# Mutating a minibinder against Cys-tRNA(Pro)/Cys-tRNA(Cys) deacylase

The target was Cys-tRNA(Pro)/Cys-tRNA(Cys) deacylase: MAQGKGKTNAMRILDNNKINYTTHSYENNDGKIDGVAVAHKIEKDVNQVFKTLVTQGHSKEFYVFVIPVAEELDMKKASKIAGEKNIEMIHVKDINKVTGYIRGGCSPLGMKKIFKTFIQENALLFDTIVFSGGKIGSQIEMNPNDLKKAIECSFVDIIKTN

The starting binder: QIKPEEDLTPEEKKEVLELFYDAIFFMDQFQIPYKKIEDFYKMSYEERMELVQILEKTPEKDKVKVAKKILDEARAKRQ

Here is the predicted structure of the unmutated complex.
């Protein structure tokens, strides 16, 4: 079907939940795909663009953290919020197996399983936030409050404050 | 050991691009500062391949430290 062409699983989930969103495309032929570079390419405030971090706790459960691209996850805050003794980033090689996404295209929406997702509360300072659309070169912009219609998420303080 | 960039087949070029994307994603996910990631973008093909190969052999607990060191050394060489 022509109108479904180019849509990611993340976009299909938003459509199915009747959530308003826009998309941004950026060129990746220069090899620059880190979150800050992406924010500049789509001309968005770096604080409005978010990256998705996938972790595993001591219990072996997975947790998703969504934070501004220029910030760092505070591992102590993150482990407390997740209810884990400790957490660690999953290996890059395991991203596809755990989430169903390729590396660099990981969206908080449309992973192959529902994981508890924690979003940095600063997201609520914006009418919309931007994050991966599910493939390199694609970003989704949407109201952060609408995310709870599609995923199990909460807004919390999880970044380092320096 | 590192194949010259000009000798890469189209298939090998795609594989190299994926290796570079993996390195960038690793650095971004493991929270290497954006300013240091910029140094990776300024590195030559040979320097990037060397970084990728070193990280592949590096234990997970040491990868961030080693990546930062390599990036800093590459910046220092660029007078």
């Amino acid at each position: 079907m022509a109108q479904g062409k180019g849509k990611t699983n993340a976009m299909r989930i938003l459509d199915n939940n009747k959530i308003n969103y826009t998309t941004h495309s950026y060129e990746n032929n220069d090899g620059k795909i880190d979150g800050v570079a992406v924010a500049h390419k789509i001309e968005k405030d770096v604080n409005q663009v978010f990256k998705t971090l996938v972790t595993q706790g001591h219990s072996k459960e997975f947790y998703v953290f969504v934070i501004p691209v220029a910030e760092e996850l505070d591992m102590k805050k993150a482990s407390k919020i997740a209810g884990e003794k400790n957490i660690e980033m999953i290996h890059v090689k395991d991203i596809n197996k755990v989430t169903g996404y390729i590396r660099g295209g990981c969206s908080p929406l449309g992973m192959k399983k529902i994981f508890k997702t924690f979003i940095q509360e600063n997201a609520l300072l914006f009418d919309t936030i931007v994050f991966s659309g599910g493939k390199i070169g694609s970003q989704i912009e949407m109201n952060p409050n609408d995310l709870k219609k599609a995923i199990e998420c909460s807004f919390v303080d999880i970044i380092k404050t320096n | 050991q590192i194949k010259p960039e000009e000798d890469l087949t189209p298939e090998e070029k795609k594989e190299v691009l994926e290796l570079f994307y993996d390195a960038i994603f690793f650095m971004d996910q493991f929270q290497i500062p954006y300013k240091k990631i910029e140094d990776f973008y300024k590195m030559s093909y040979e320097e990037r391949m060397e970084l990728v190969q070193i990280l592949e052999k590096t234990p997970e607990k040491d990868k961030v430290k080693v990546a930062k060191k390599i990036l800093d050394e590459a910046r220092a060489k660029r007078q």

Every structure and effect described here came from computer prediction, not from measurement.

## The end of helix 1 and the flanking helices

Step 1 made the binder mutations F30L+E60L. Phe30, in helix 1, rested on the target's Met89, while Glu60, in helix 4, hydrogen-bonded to its His91. Predicted affinity was essentially unchanged, so the starting design remained the template, the best version so far and the base for the next step. Each leucine touched the same partner as before, suggesting that the hydrogen bond was dispensable.

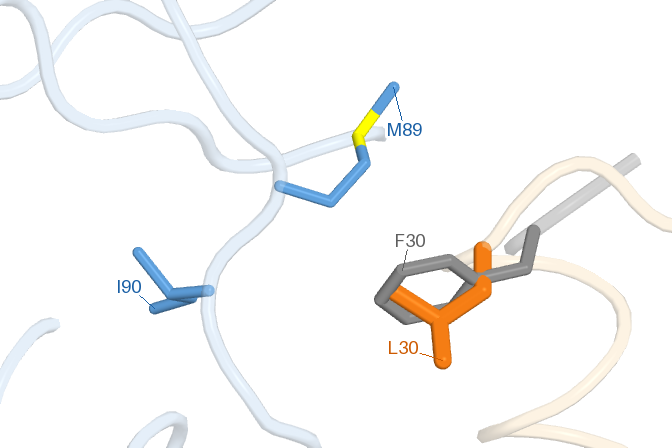
F30L beside target Met89 and Ile90, with the old side chain in gray, the new one in orange and target residues in blue. In every panel, a dashed line is a polar contact in that particular model; some don't hold up in repeat predictions, and the text doesn't count them.

Step 2 altered helix 2 with Y34L+Y41N. Tyr34 lay against target Asp34 and Val36. Tyr41 touched target Lys32 and hydrogen-bonded to the Ile33 and Asp34 backbone and the Asp34 side chain. Predicted affinity held steady, and the template stayed. Leu34 met target Val36 and Ala70, while Asn41 kept a hydrogen bond to target Asp34, which may have cushioned the loss of the ring.

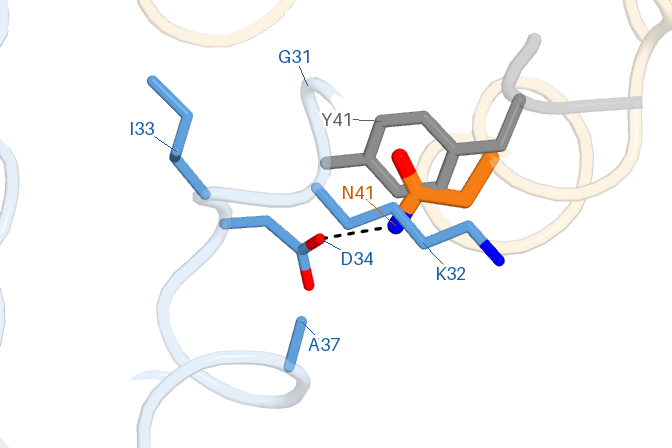
Y41N beside target Lys32, Ile33 and Asp34.

Step 3, F30A, removed the ring that sat on target Met89. This made little difference to predicted affinity and was not kept. Ala30 had no lasting contact with the target, so packing here probably contributed little.

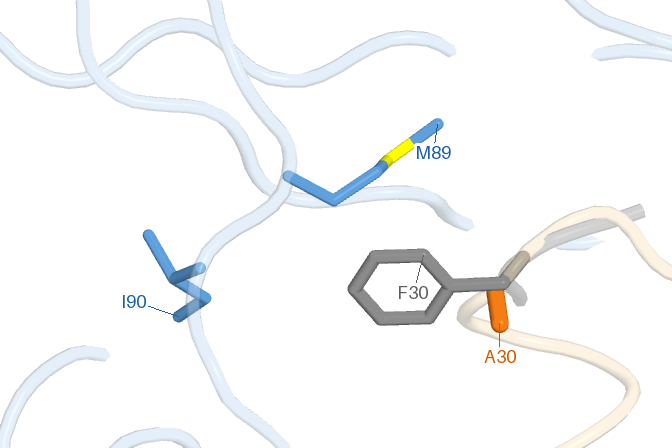
F30A near target Met89 and Ile90.

## Helix 1 and the loop that follows it

Step 4 was Y21E+E38K. Tyr21 hydrogen-bonded to the target's Asn28 backbone and touched its Gly31, Ile33 and Ile136; Glu38, in helix 2, had no regular target partner. Predicted affinity stayed level, leaving the template in place. Glu21 still reached target Asn28, Ile33 and Ile136, and Lys38 remained unengaged. Position 21 apparently did not need a ring.

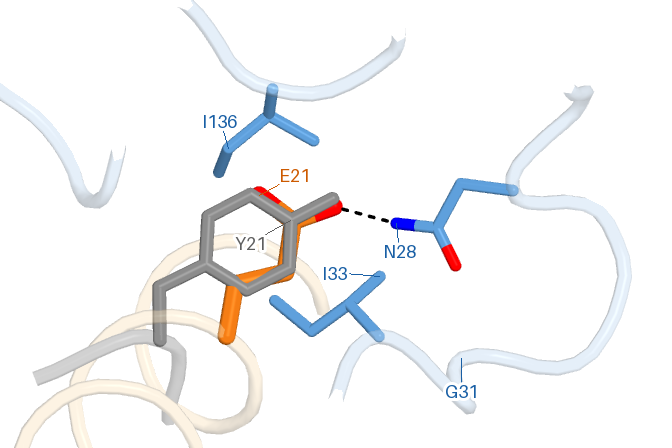
Y21E among target Asn28, Gly31, Ile33 and Ile136.

Step 5 tried Q31Y+Y41Q. Gln31, in the loop after helix 1, lay against target Glu72, Leu73 and Met89 and hydrogen-bonded to the Leu73 backbone. Tyr41 held the target loop from Lys32 to Asp34. Predicted affinity fell, and the pair was dropped. The binder could not be placed reliably, so no contacts were available to explain the fall.

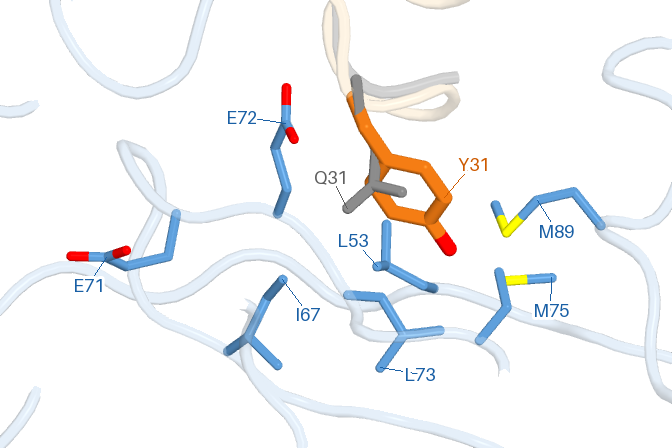
Q31Y near target Glu72, Leu73 and Met89.

In step 6, Q29Y replaced a glutamine that touched target Leu53 and hydrogen-bonded to the Val54 backbone. Predicted affinity hardly moved, and Gln29 stayed. The tyrosine kept both interactions and reached target Met89 and Ile95. Losses elsewhere, including a salt bridge from binder Asp28 to target Lys51, may have offset the added packing.

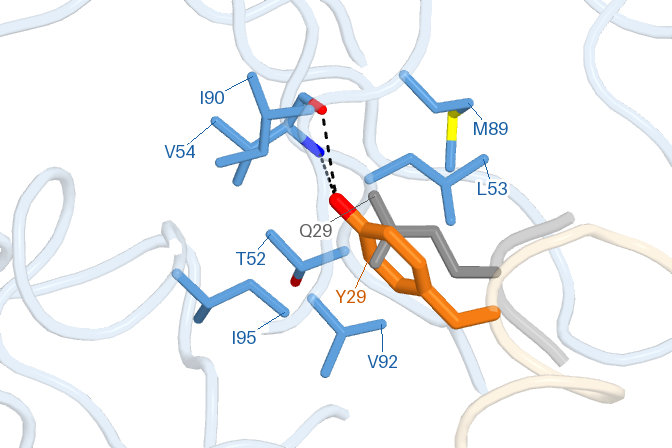
Q29Y beside target Leu53, Val54, Met89 and Ile95.

Step 7, I24V, trimmed a helix 1 side chain lying on target Ile33 and Asp34. Predicted affinity rose, and this variant became the template. Val24 kept the same partners, while binder Leu17 gained contact with target Asn29 and binder Tyr21 added a hydrogen bond to target Asn28. The smaller residue perhaps let the helix settle more snugly against that loop.

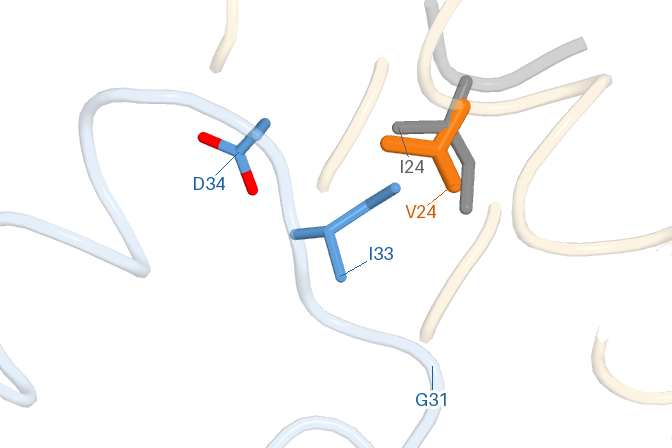
I24V against target Gly31, Ile33 and Asp34.

## Around the target's Asp34 and Leu73

Step 8 combined D22K+Y41L. Asp22, in helix 1, formed a salt bridge with target Arg103, and Tyr41 hydrogen-bonded to target Ile33 and Asp34. A steep fall in predicted affinity ruled the pair out, and no dependable binding arrangement emerged. Lysine could repel the arginine and a leucine side chain cannot hydrogen-bond, so either might have contributed.

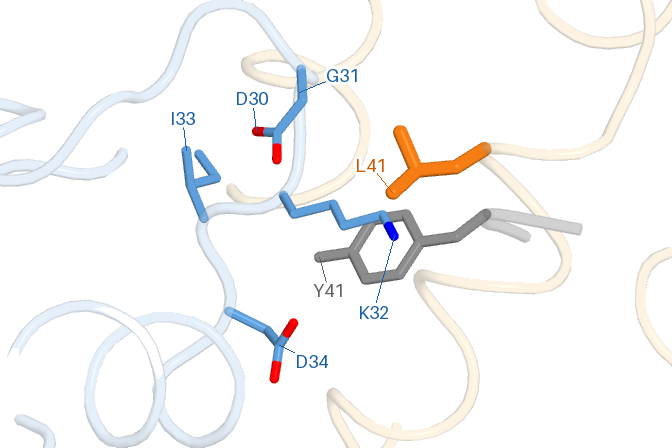
Y41L, overlaid on the template's pose, beside target Lys32, Ile33 and Asp34.

Step 9 introduced D28E+E60Q. In the template, Asp28 of helix 1 touched target Asp34 and hydrogen-bonded to the Gly35 backbone, while Glu60 simply rested on target His91. Predicted affinity rose sharply, and both mutations joined the template. Glu28 kept those contacts despite lying near the like charge of target Asp34. Gln60 hydrogen-bonded to target His91, and binder Gln29 gained bonds to the backbone of target Val54 and Ile90. The longer acid may have seated the helix better, but neither mutation was tested alone.

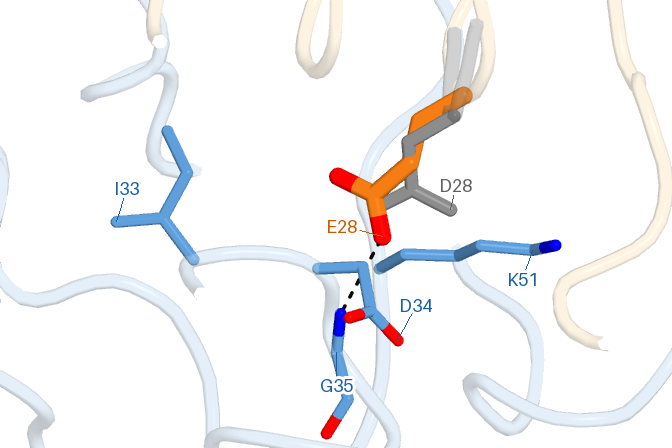
D28E near target Asp34, Gly35 and Lys51.

Step 10, V24I+Q31G, restored isoleucine against target Ile33 and Asp34 and removed the side chain bonded to target Leu73. Predicted affinity fell a long way, so the template stood. Ile24 kept valine's partners, but Gly31 only grazed target Glu72, and binder Gln29 lost its bond to target Val54. Losing the glutamine plausibly added to the cost of undoing step 7.

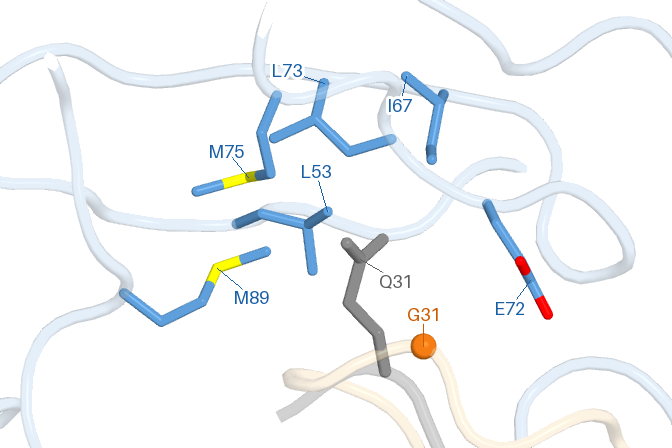
Q31G near target Glu72, Leu73 and Met89.

Step 11, Y41F, removed just the hydroxyl through which Tyr41 bonded to target Ile33 and Asp34. The result was a large fall in predicted affinity, and tyrosine was retained. Phe41 still lay against target Lys32 and Asp34, pointing to the missing hydrogen bonds as the likely cause.

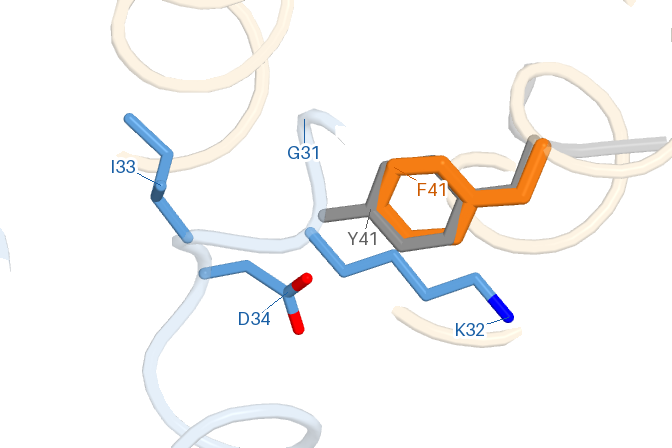
Y41F beside target Lys32, Ile33 and Asp34.

Step 12 paired Y21L+E28S. Tyr21 bonded to target Asn28 and touched Gly31, Ile33 and Ile136, while Glu28 reached target Asp34 and Gly35. Predicted affinity fell heavily, and neither mutation was kept. The binder's placement became uncertain. Serine may have been too short to stand in for the acid, though its effect was not isolated.

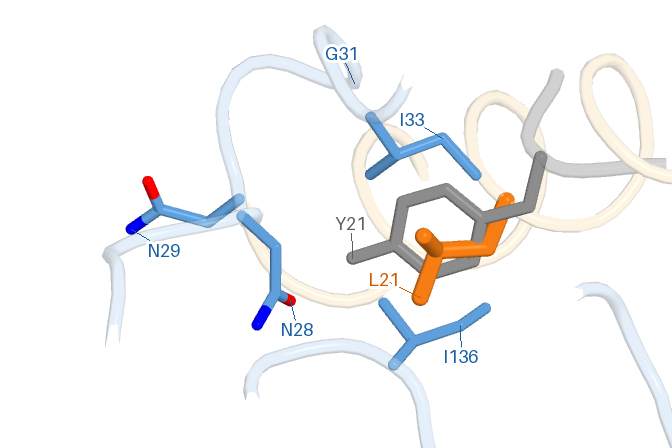
Y21L, overlaid on the template's pose, near target Asn28, Ile33 and Ile136.

In step 13, Y41D put an acid in place of the tyrosine bonded to target Ile33 and Asp34. Predicted affinity fell far below that of the template, which stayed. Asp41 touched target Lys32 but lost the hydrogen bonds and brought a negative charge close to target Asp34. That could explain why it fared so differently from the similarly sized, neutral asparagine of step 2.

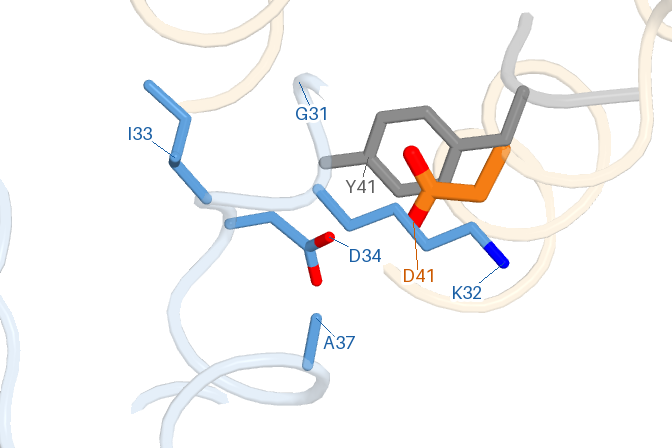
Y41D beside target Lys32, Ile33 and Asp34.

Step 14, Q31R, exchanged the glutamine that touched target Glu72 and Met89 and bonded to the Leu73 backbone. Predicted affinity fell sharply, and the mutation was discarded. Arg31 formed a salt bridge with target Glu72 and touched Met75, but it lost the backbone bond and approached the target's positive Lys160. The new ion pair apparently could not cover those costs.

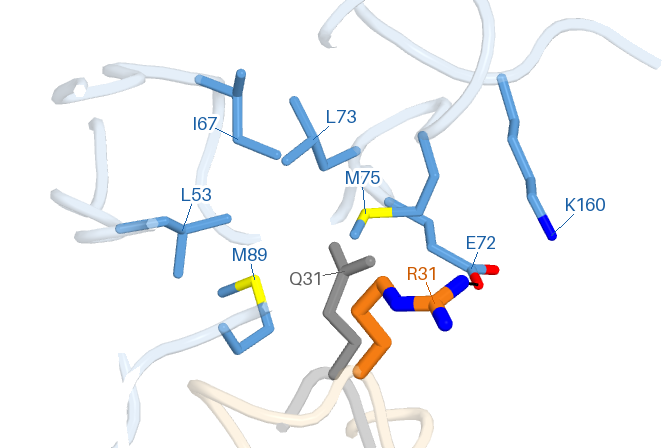
Q31R among target Glu72, Leu73, Met75 and Lys160.

## The hydrophobic faces of helices 1 and 2

Step 15 made Y21I+F25I in helix 1. Tyr21 spanned target Asn28, Gly31, Ile33 and Ile136, and Phe25 lay on target Val92, Ile95 and Gly104. Predicted affinity rose, making this the new template. Ile21 touched only target Ile33, while Ile25 met target Val92, Arg103 and Gly104. These contacts did not explain the gain, which could be credited only to the pair.

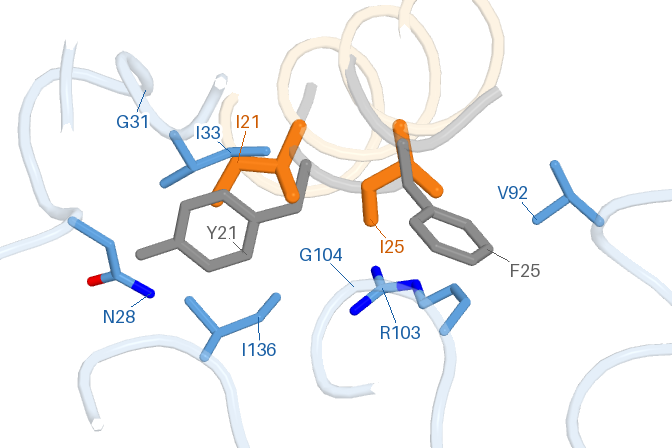
Y21I+F25I near target Ile33, Val92, Arg103 and Gly104.

Step 16, I37V, shortened a helix 2 residue resting on target Asp34. No real change in predicted affinity followed, and Ile37 stayed. Valine kept the contact, so the extra methyl group seemed unimportant.

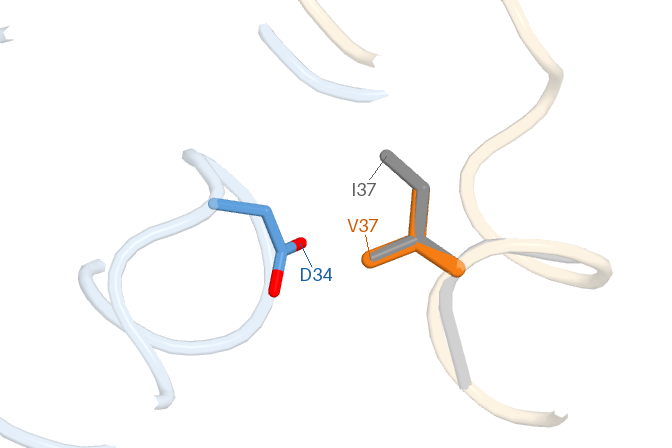
I37V next to target Asp34.

Step 17 was V24F+E28S. Val24 sat on target Ile33 and Asp34, and Glu28 touched target Asp34 and Lys51 while bonding to the Gly35 backbone. Predicted affinity fell steeply, and the pair was rejected. No trustworthy complex was predicted; crowding by phenylalanine, loss of the acid, or both could have been responsible.

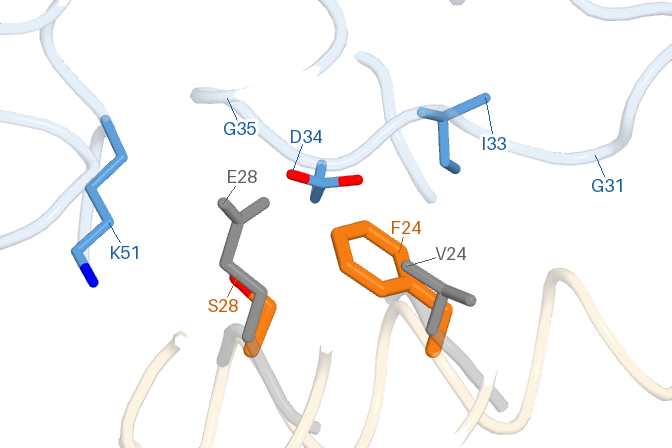
V24F+E28S near target Ile33, Asp34, Gly35 and Lys51.

## The whole interface

The best design came from step 15 and carried Y21I+I24V+F25I+D28E+E60Q, with predicted affinity far above the start.

Its sequence: QIKPEEDLTPEEKKEVLELFIDAVIFMEQFQIPYKKIEDFYKMSYEERMELVQILEKTPQKDKVKVAKKILDEARAKRQ

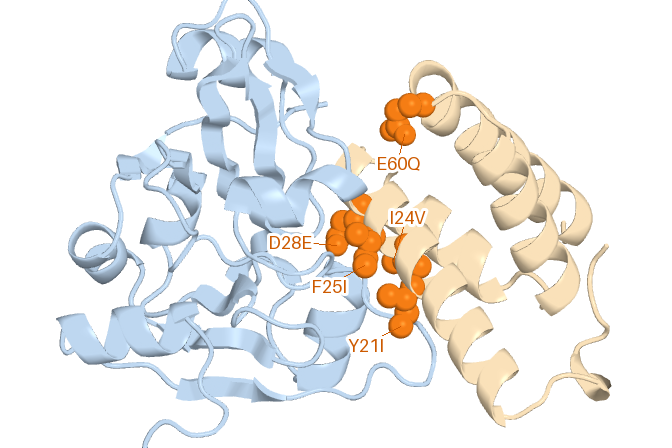
The final complex, with the target in pale blue, the binder in pale orange and side chains that differ from the start as orange spheres.

The predictions favored neutral, hydrogen-bonding side chains at two binder positions: Tyr41, facing target Ile33 and Asp34, and Gln31, facing the backbone of target Leu73. Asparagine was tolerated at 41 in one pair, but phenylalanine or aspartate there was strongly disfavored, as was arginine at 31. Pairs containing glycine or tyrosine at 31, or serine at 28, also fared poorly.

Along helix 1, the predictions preferred a small valine at 24, isoleucines together at 21 and 25, and Glu28 reaching the target's Gly35 backbone, introduced alongside Gln60 in helix 4. Binder positions 29, 30, 34, 37 and 38 tolerated the substitutions tried. Overall, the modelled interface favored compact hydrophobic residues flanked by well-placed hydrogen bonds, and penalized trading the bonds at 31 and 41 for a charge.